# Side-chain changes at the interface between a minibinder and NusB

The target is the transcription antitermination protein NusB from Erysipelothrix: MVMSRYNERQNAMSAIYIHLLREQSMQEVLEDNRFVSEVGTFIQDFNLQDEMLQVVMNVEARKDIYSRAIDHYLTKWRFDRLGFIEQAILLMACAELELGYQDKVVIVNEAVNLAKDFSDEESYKLINGVIDAL

The starting binder is an 89-residue minibinder: GIEELEKQASKIVRKAIMKAAKVYRKNLKKLVKDFYKKLANADGDEDEEEIEDDFLRKANELGLALVEQAIYNNTEFYRENLERLLRAQ

Co-folded model of the target and the binder:
């Protein structure tokens, strides 16, 4: 099954979100193929290609480094006081910047698109500013 | 071709997530309103921290519902819609 690049980014963000919320290792999140939700029980398949799979694994491995980098550019907020959606988007962007698979402009635009769909106007402006400064 | 049908299925899925996100933002606004009301009545720094922690917990619970919908949309819902469109050819 071929998935659009944007849908793959949504799944990567979601994997990171679950990792943060449930305090599961990224491998546990990705290997758990049953998902119980209010819409039902279904097969969970994040369907991440090699590059995005490496992104989410780097988030787990380098979370402390990325969070301190993000904290440096936050003035009013601490990283650990952001919601997990915002944390997931920022951590994903840090890993993408470090791995270098995409240009910074693309990474910023896609992170803002995720924030517009999954968060609010204040959040996507904050996300834009932080990632642009990194 | 199939690329066009994949684009159509993706569009259906995106509309569904936009609706879920709208519900999420509406409920989050209610939590924010309640949060600032509680902060206005807070009694000291310890009380403020408890109010902030409770708000973050509730906001993250709301976010889980949205993320769960996104996972479903991008896995089973997408596949179901693509299969439906293919059968209609």
């Amino acid at each position: 099954m071929v998935m659009s690049r944007y849908n793959e980014r949504q799944n990567a963000m979601s994997a990171i979100y679950i990792h943060l919320l449930r305090e599961q290792s990224m491998q546990e999140v990705l290997e758990d193929n049953r998902f119980v939700s209010e819409v039902g029980t279904f097969i969970q398949d994040f369907n991440l290609q090699d590059e995005m799979l490496q992104v989410v694994m780097n988030v787990e491995a380098r979370k402390d480094i990325y969070s301190r980098a993000i904290d440096h550019y936050l003035t009013k907020w601490r990283f650990d006081r952001l919601g997990f959606i915002e944390q997931a988007i920022l951590l994903m962007a840090c890993a993408e910047l470090e791995l270098g698979y995409q240009d910074k402009v693309v990474i910023v635009n896609e992170a803002v698109n995720l924030a517009k769909d999954f968060s609010d106007e204040e959040s996507y402006k904050l996300i834009n500013g932080v990632i642009d400064a990194l | 071709g199939i690329e066009e049908l994949e684009k159509q299925a993706s569009k259906i899925v995106r509309k569904a997530i936009m609706k879920a996100a709208k519900v999420y933002r509406k409920n989050l606004k209610k939590l924010v309103k309640d949060f600032y009301k509680k902060l206005a009545n807070a009694d000291g720094d310890e009380d403020e921290e408890e109010i902030e922690d409770d708000f973050l917990r509730k906001a993250n619970e709301l976010g889980l519902a949205l993320v769960e919908q996104a996972i479903y949309n991008n896995t089973e819902f997408y596949r179901e819609n693509l299969e439906r469109l293919l059968r209609a050819q």

The site on NusB combines helices, strands and loops. Binder helix 1 lies against target residues D117 to D120, including the aromatic F118. Binder helix 2 runs from target R81 and F84, past the helical face bearing Y17, S14, Q10 and N7, to the strand residues F35 and F42. All structures and outcomes here are computational predictions rather than measurements, and real binding may differ.

Each design mutates the working design, the best binder so far, and its mutations are carried forward only if it ranks higher.

## 1. N74→R

Binder N74, on helix 2, rests against target N7 and hydrogen-bonds to Q10 and N11. With arginine in its place, the design ranks lower. No reliable arrangement of the complex emerges, so the new contacts are unknown. The starting binder may depend on the hydrogen bonds of the compact amide, although this need not hold in other backgrounds.

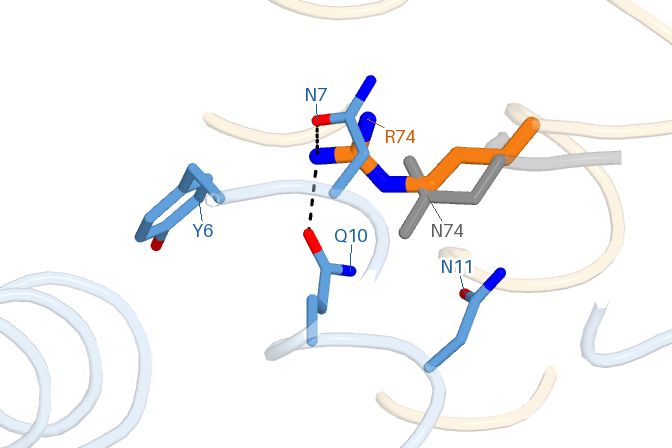
Binder N74→R, with the old side chain in gray, the new one in orange, and target Y6, N7, Q10 and N11 in blue. These views use one predicted model apiece and draw its polar contacts as dashes; some don't hold up in repeat predictions, and the text doesn't count them.

## 2. N60→D, V67→I and E68→Y

On binder helix 2, N60 hydrogen-bonds to the backbone of target F84 and, through its own backbone, to Y17. Binder V67 sits against target S14 and Y17, while binder E68 forms a salt bridge with target R22 and touches F35 and S37. The modelled interface deteriorates when all three are replaced, and the binder can no longer be placed with confidence. A lost hydrogen-bond donor, crowding near Y17 or a lost charge pair could each be responsible.

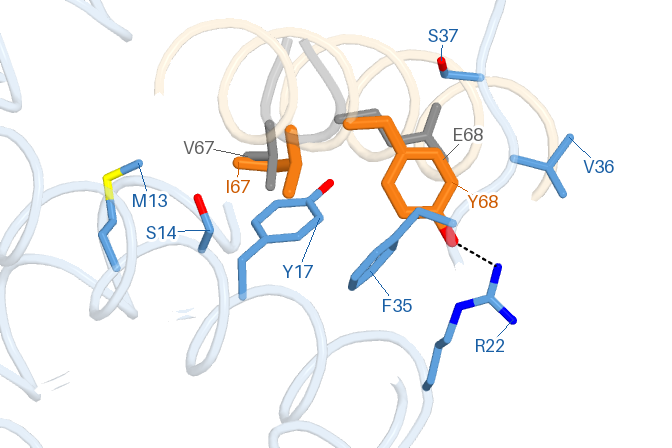
Binder E68→Y and V67→I near target S14, Y17, R22, F35 and S37.

## 3. R14→D

This mutation reverses the charge of binder R14, which forms a salt bridge from helix 1 to target D117. The result ranks higher and becomes the working design. D14 has no persistent partner in this model, while binder N74 gains a hydrogen bond to the backbone of target N7. These contacts do not readily explain the gain, but the original salt bridge appears dispensable.

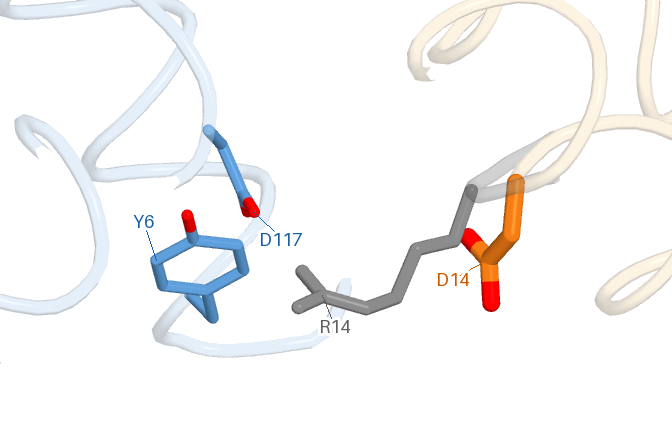
Binder R14→D beside target Y6 and D117.

## 4. V32→R

Binder V32, further along helix 1, makes no consistent contact with NusB. Arginine here improves the modelled interface greatly, and the mutation is kept.

R32 forms a salt bridge with target D120, lies against E122 and hydrogen-bonds to S123. Its length and positive charge probably let it engage an acidic patch beyond the reach of valine. Contacts also shift elsewhere: binder M18 and A21 gain packing against target F118, whereas binder A70 loses it and binder I71 leaves target S14.

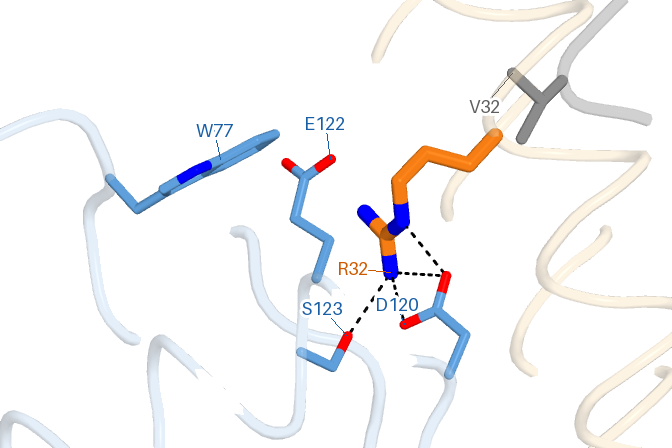
Binder V32→R with target W77, D120, E122 and S123.

## 5. A70→M, N74→R and E76→S

In the working design, binder A70 only grazes target S14, binder N74 hydrogen-bonds to target N7 and N11, and binder E76 leans on target I43. Changed together, these helix 2 positions give a higher-ranking design, and all three mutations are carried forward.

M70 fits against target Q10, M13 and F118, R74 hydrogen-bonds to target N7 and Q10, and S76 hardly reaches target I43. Methionine plausibly fills space that alanine leaves empty, but no single mutation can be credited. N74→R, unfavorable alone in the starting binder, is evidently accommodated in this altered setting.

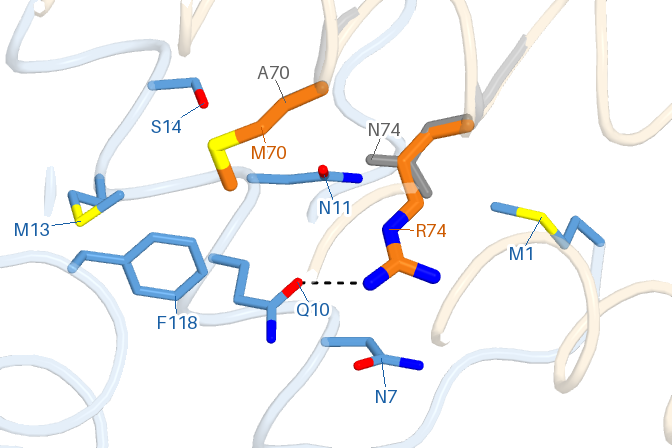
Binder N74→R and A70→M among target N7, Q10, N11, M13, S14 and F118.

## 6. I17→V

Binder I17 meets the ring of target F118 from helix 1. Shortening it to valine leaves the rank about the same, so isoleucine stays. V17 still reaches F118, which suggests that either branched hydrophobic side chain can supply this contact.

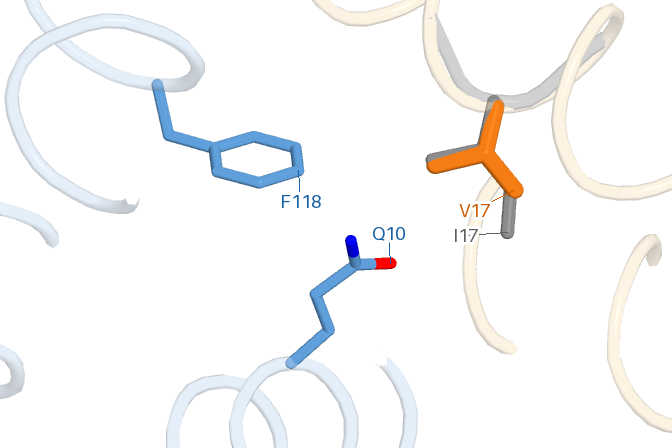
Binder I17→V near target Q10 and F118.

## 7. K11→E, N73→L and R74→M

Binder K11 on helix 1 and N73 on helix 2 have no regular target partner, whereas R74 hydrogen-bonds to target N7 and Q10. The combination ranks level with the working design. E11 and L73 remain unengaged, M74 lies along target N7, Q10 and N11, and binder M18 loses touch with target F118. Packing by methionine may compensate for the missing hydrogen bonds, though opposing effects among the mutations cannot be excluded.

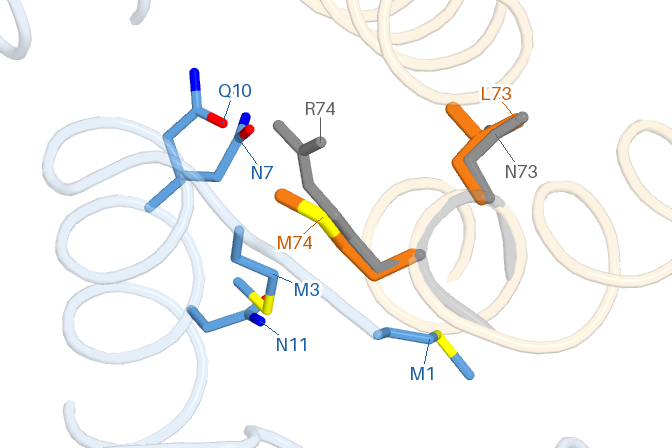
Binder R74→M and N73→L with target M1, M3, N7, Q10 and N11.

## 8. R25→V, L64→I and Y72→F

Binder R25, on helix 1, hydrogen-bonds to the backbone of target D117 and touches S119. On helix 2, L64 nestles against target Y17, L21 and F35, and Y72 against target F42. The modelled interface neither improves nor deteriorates appreciably.

V25 contacts target F118, S119 and D120. I64 loses target F35 but retains L21 and Y17, including the backbone hydrogen bond to the latter, and F72 still meets target F42. The conservative helix 2 changes seem to preserve most packing, while the contacts of valine may offset the lost hydrogen bond.

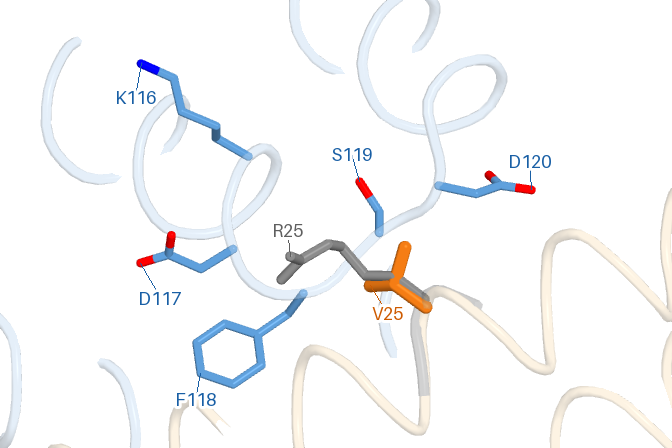
Binder R25→V alongside target residues K116 to D120.

## 9. M18→V, A21→V and I71→S

On binder helix 1, M18 touches target D117 and F118, and A21 also abuts F118. Binder I71, on helix 2, sits among target F35, Q44 and F46. This design ranks far lower.

V18 makes no lasting contact, V21 still meets target F118, and S71 retains only target F35. Binder Y24 also loses its packing against F118. The small, polar serine probably leaves an aromatic patch poorly covered, and valine at position 21 may be too bulky, but their contributions cannot be separated.

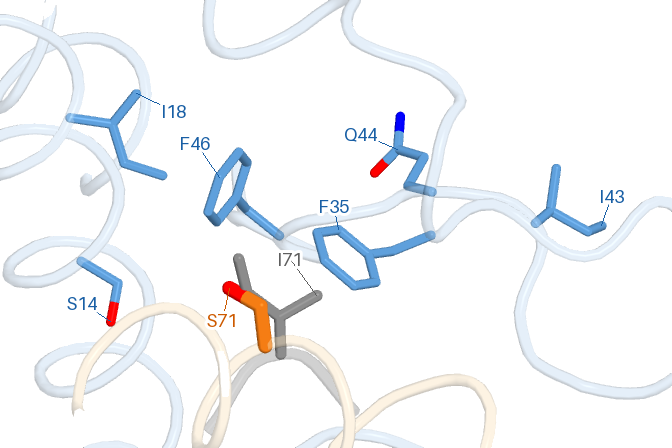
Binder I71→S among target S14, I18, F35, I43, Q44 and F46.

## 10. L56→Q

Binder L56 lies on helix 2 against target R81 and L82. Glutamine produces no clear change in rank. It keeps both contacts and adds hydrogen bonds to the backbones of target D80 and L82, while binder E49 gains a salt bridge with target R81. The cost of removing water from the amide may cancel the benefit of these additions.

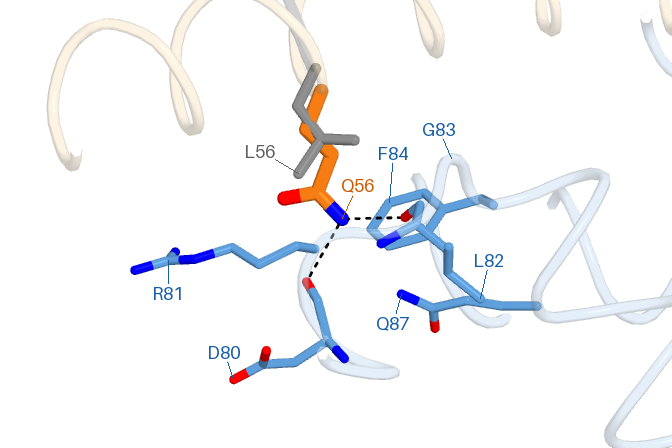
Binder L56→Q near target residues D80 to F84 and Q87.

## 11. K29→Y

From helix 1, binder K29 makes only glancing contact with target D120. The tyrosine variant ranks about equally. Its ring likewise just brushes D120, so the position is probably too peripheral for this exchange to matter.

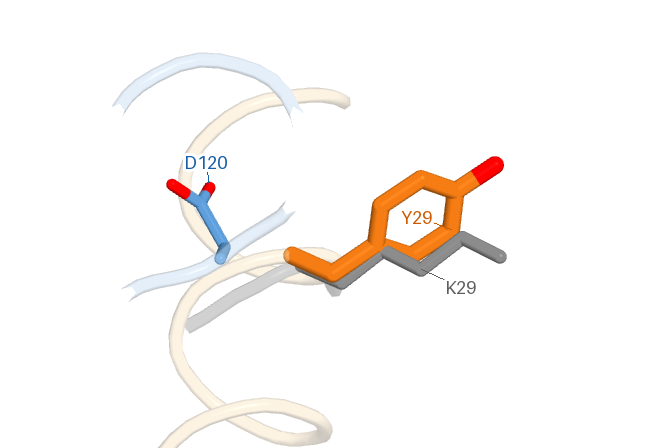
Binder K29→Y beside target D120.

## 12. M18→E

Binder M18, which rests on target D117 and F118, is here replaced by an acidic residue. The rank is essentially unchanged. E18 holds no stable contact with NusB, implying that the packing of methionine contributes little and that glutamate can stay clear of the like-charged D117.

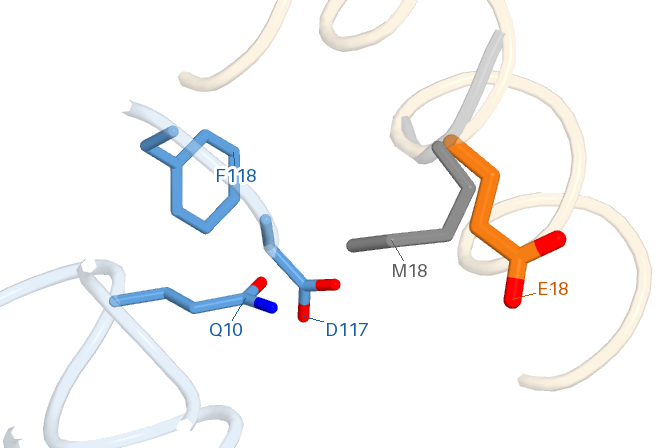
Binder M18→E with target Q10, D117 and F118.

## 13. A21→H

Binder A21 presents its methyl group to target F118. With histidine there, the modelled interface deteriorates sharply. H21 touches both target D117 and F118, while binder M18 loses contact with them. That loss is unlikely to be the whole cause, since M18→E is tolerated. More probably, the ring is too large for this close approach and disturbs the seating of helix 1, a reading consistent with the design containing A21→V.

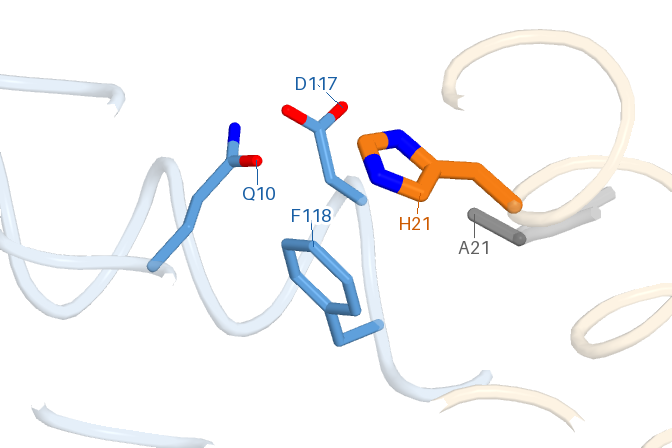
Binder A21→H near target Q10, D117 and F118.

## 14. T75→W

Binder T75, on helix 2, hydrogen-bonds to the backbone of target I43 and lies against I43 and D45. Tryptophan ranks much the same. It keeps both neighbors but gives up the hydrogen bond, perhaps making up the difference with its broader surface.

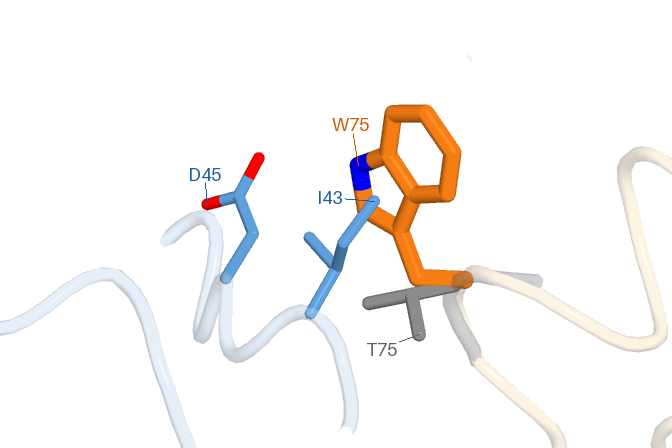
Binder T75→W beside target I43 and D45.

## 15. M18→L

A branched hydrophobic residue replaces binder M18, the neighbor of target D117 and F118. The design holds roughly the same rank. L18 touches D117 alone, again suggesting that contact with F118 from this position is not essential.

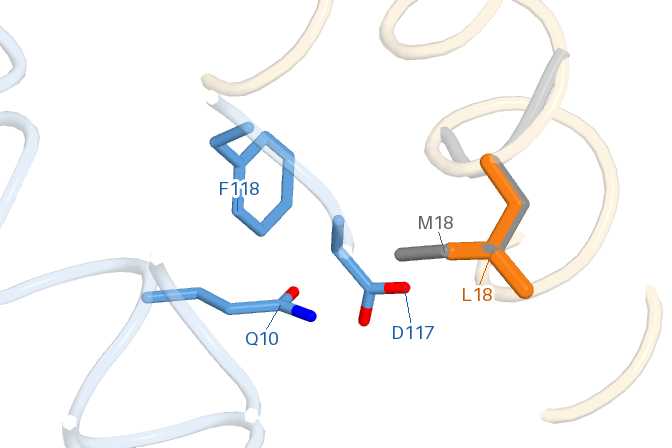
Binder M18→L with target Q10, D117 and F118.

## 16. R74→F

Binder R74 runs along target N7 and hydrogen-bonds to N7 and Q10. Phenylalanine leaves the modelled interface about as favorable as before, and arginine is retained. F74 spreads over target M1, M3, N7, Q10 and N11, and binder V13 gains contact with target M1. As with methionine, packing appears able to stand in for hydrogen bonding in this background.

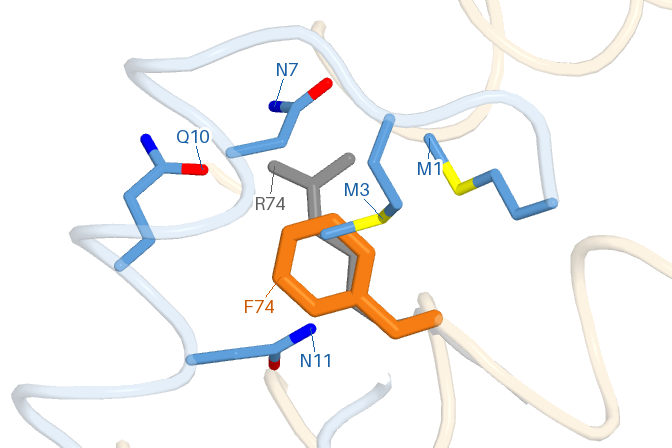
Binder R74→F among target M1, M3, N7, Q10 and N11.

## The final design and the preferences of the site

The best binder overall is design 5, which carries R14→D, V32→R, A70→M, N74→R and E76→S. It ranks far higher than the start, and its interface is predicted with confidence.

Its sequence is: GIEELEKQASKIVDKAIMKAAKVYRKNLKKLRKDFYKKLANADGDEDEEEIEDDFLRKANELGLALVEQMIYNRTSFYRENLERLLRAQ

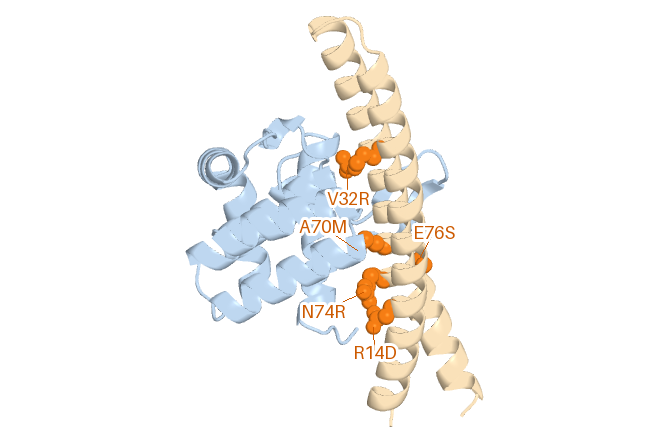
The final complex, with NusB in pale blue, the binder in pale orange and the side chains that differ from the start as orange spheres.

On binder helix 1, the predictions favor a long, positive side chain at position 32, facing target D120, E122 and S123, and a small one at position 21, against target F118. Either isoleucine or valine serves at 17. Aspartate is preferred to arginine at 14, and it hydrogen-bonds to target N7 in the final model.

On helix 2, the favored design places methionine at 70 against target M13 and F118, and isoleucine at 71 against target F35 and F46. It also retains binder N60, V67 and E68, an amide, a small hydrophobic residue and an acid, facing target F84, Y17 and S37 respectively. Support for these helix 2 choices comes only from combined mutations.

Binder positions 18, 29, 56 and 75 tolerate the single substitutions tried, as does 74 in the final background, and added contacts alone do not ensure a higher rank. The predictions argue most clearly against bulk at position 21 and, with less certainty about the individual cause, against a small polar residue at 71 or the joint introduction of D60, I67 and Y68.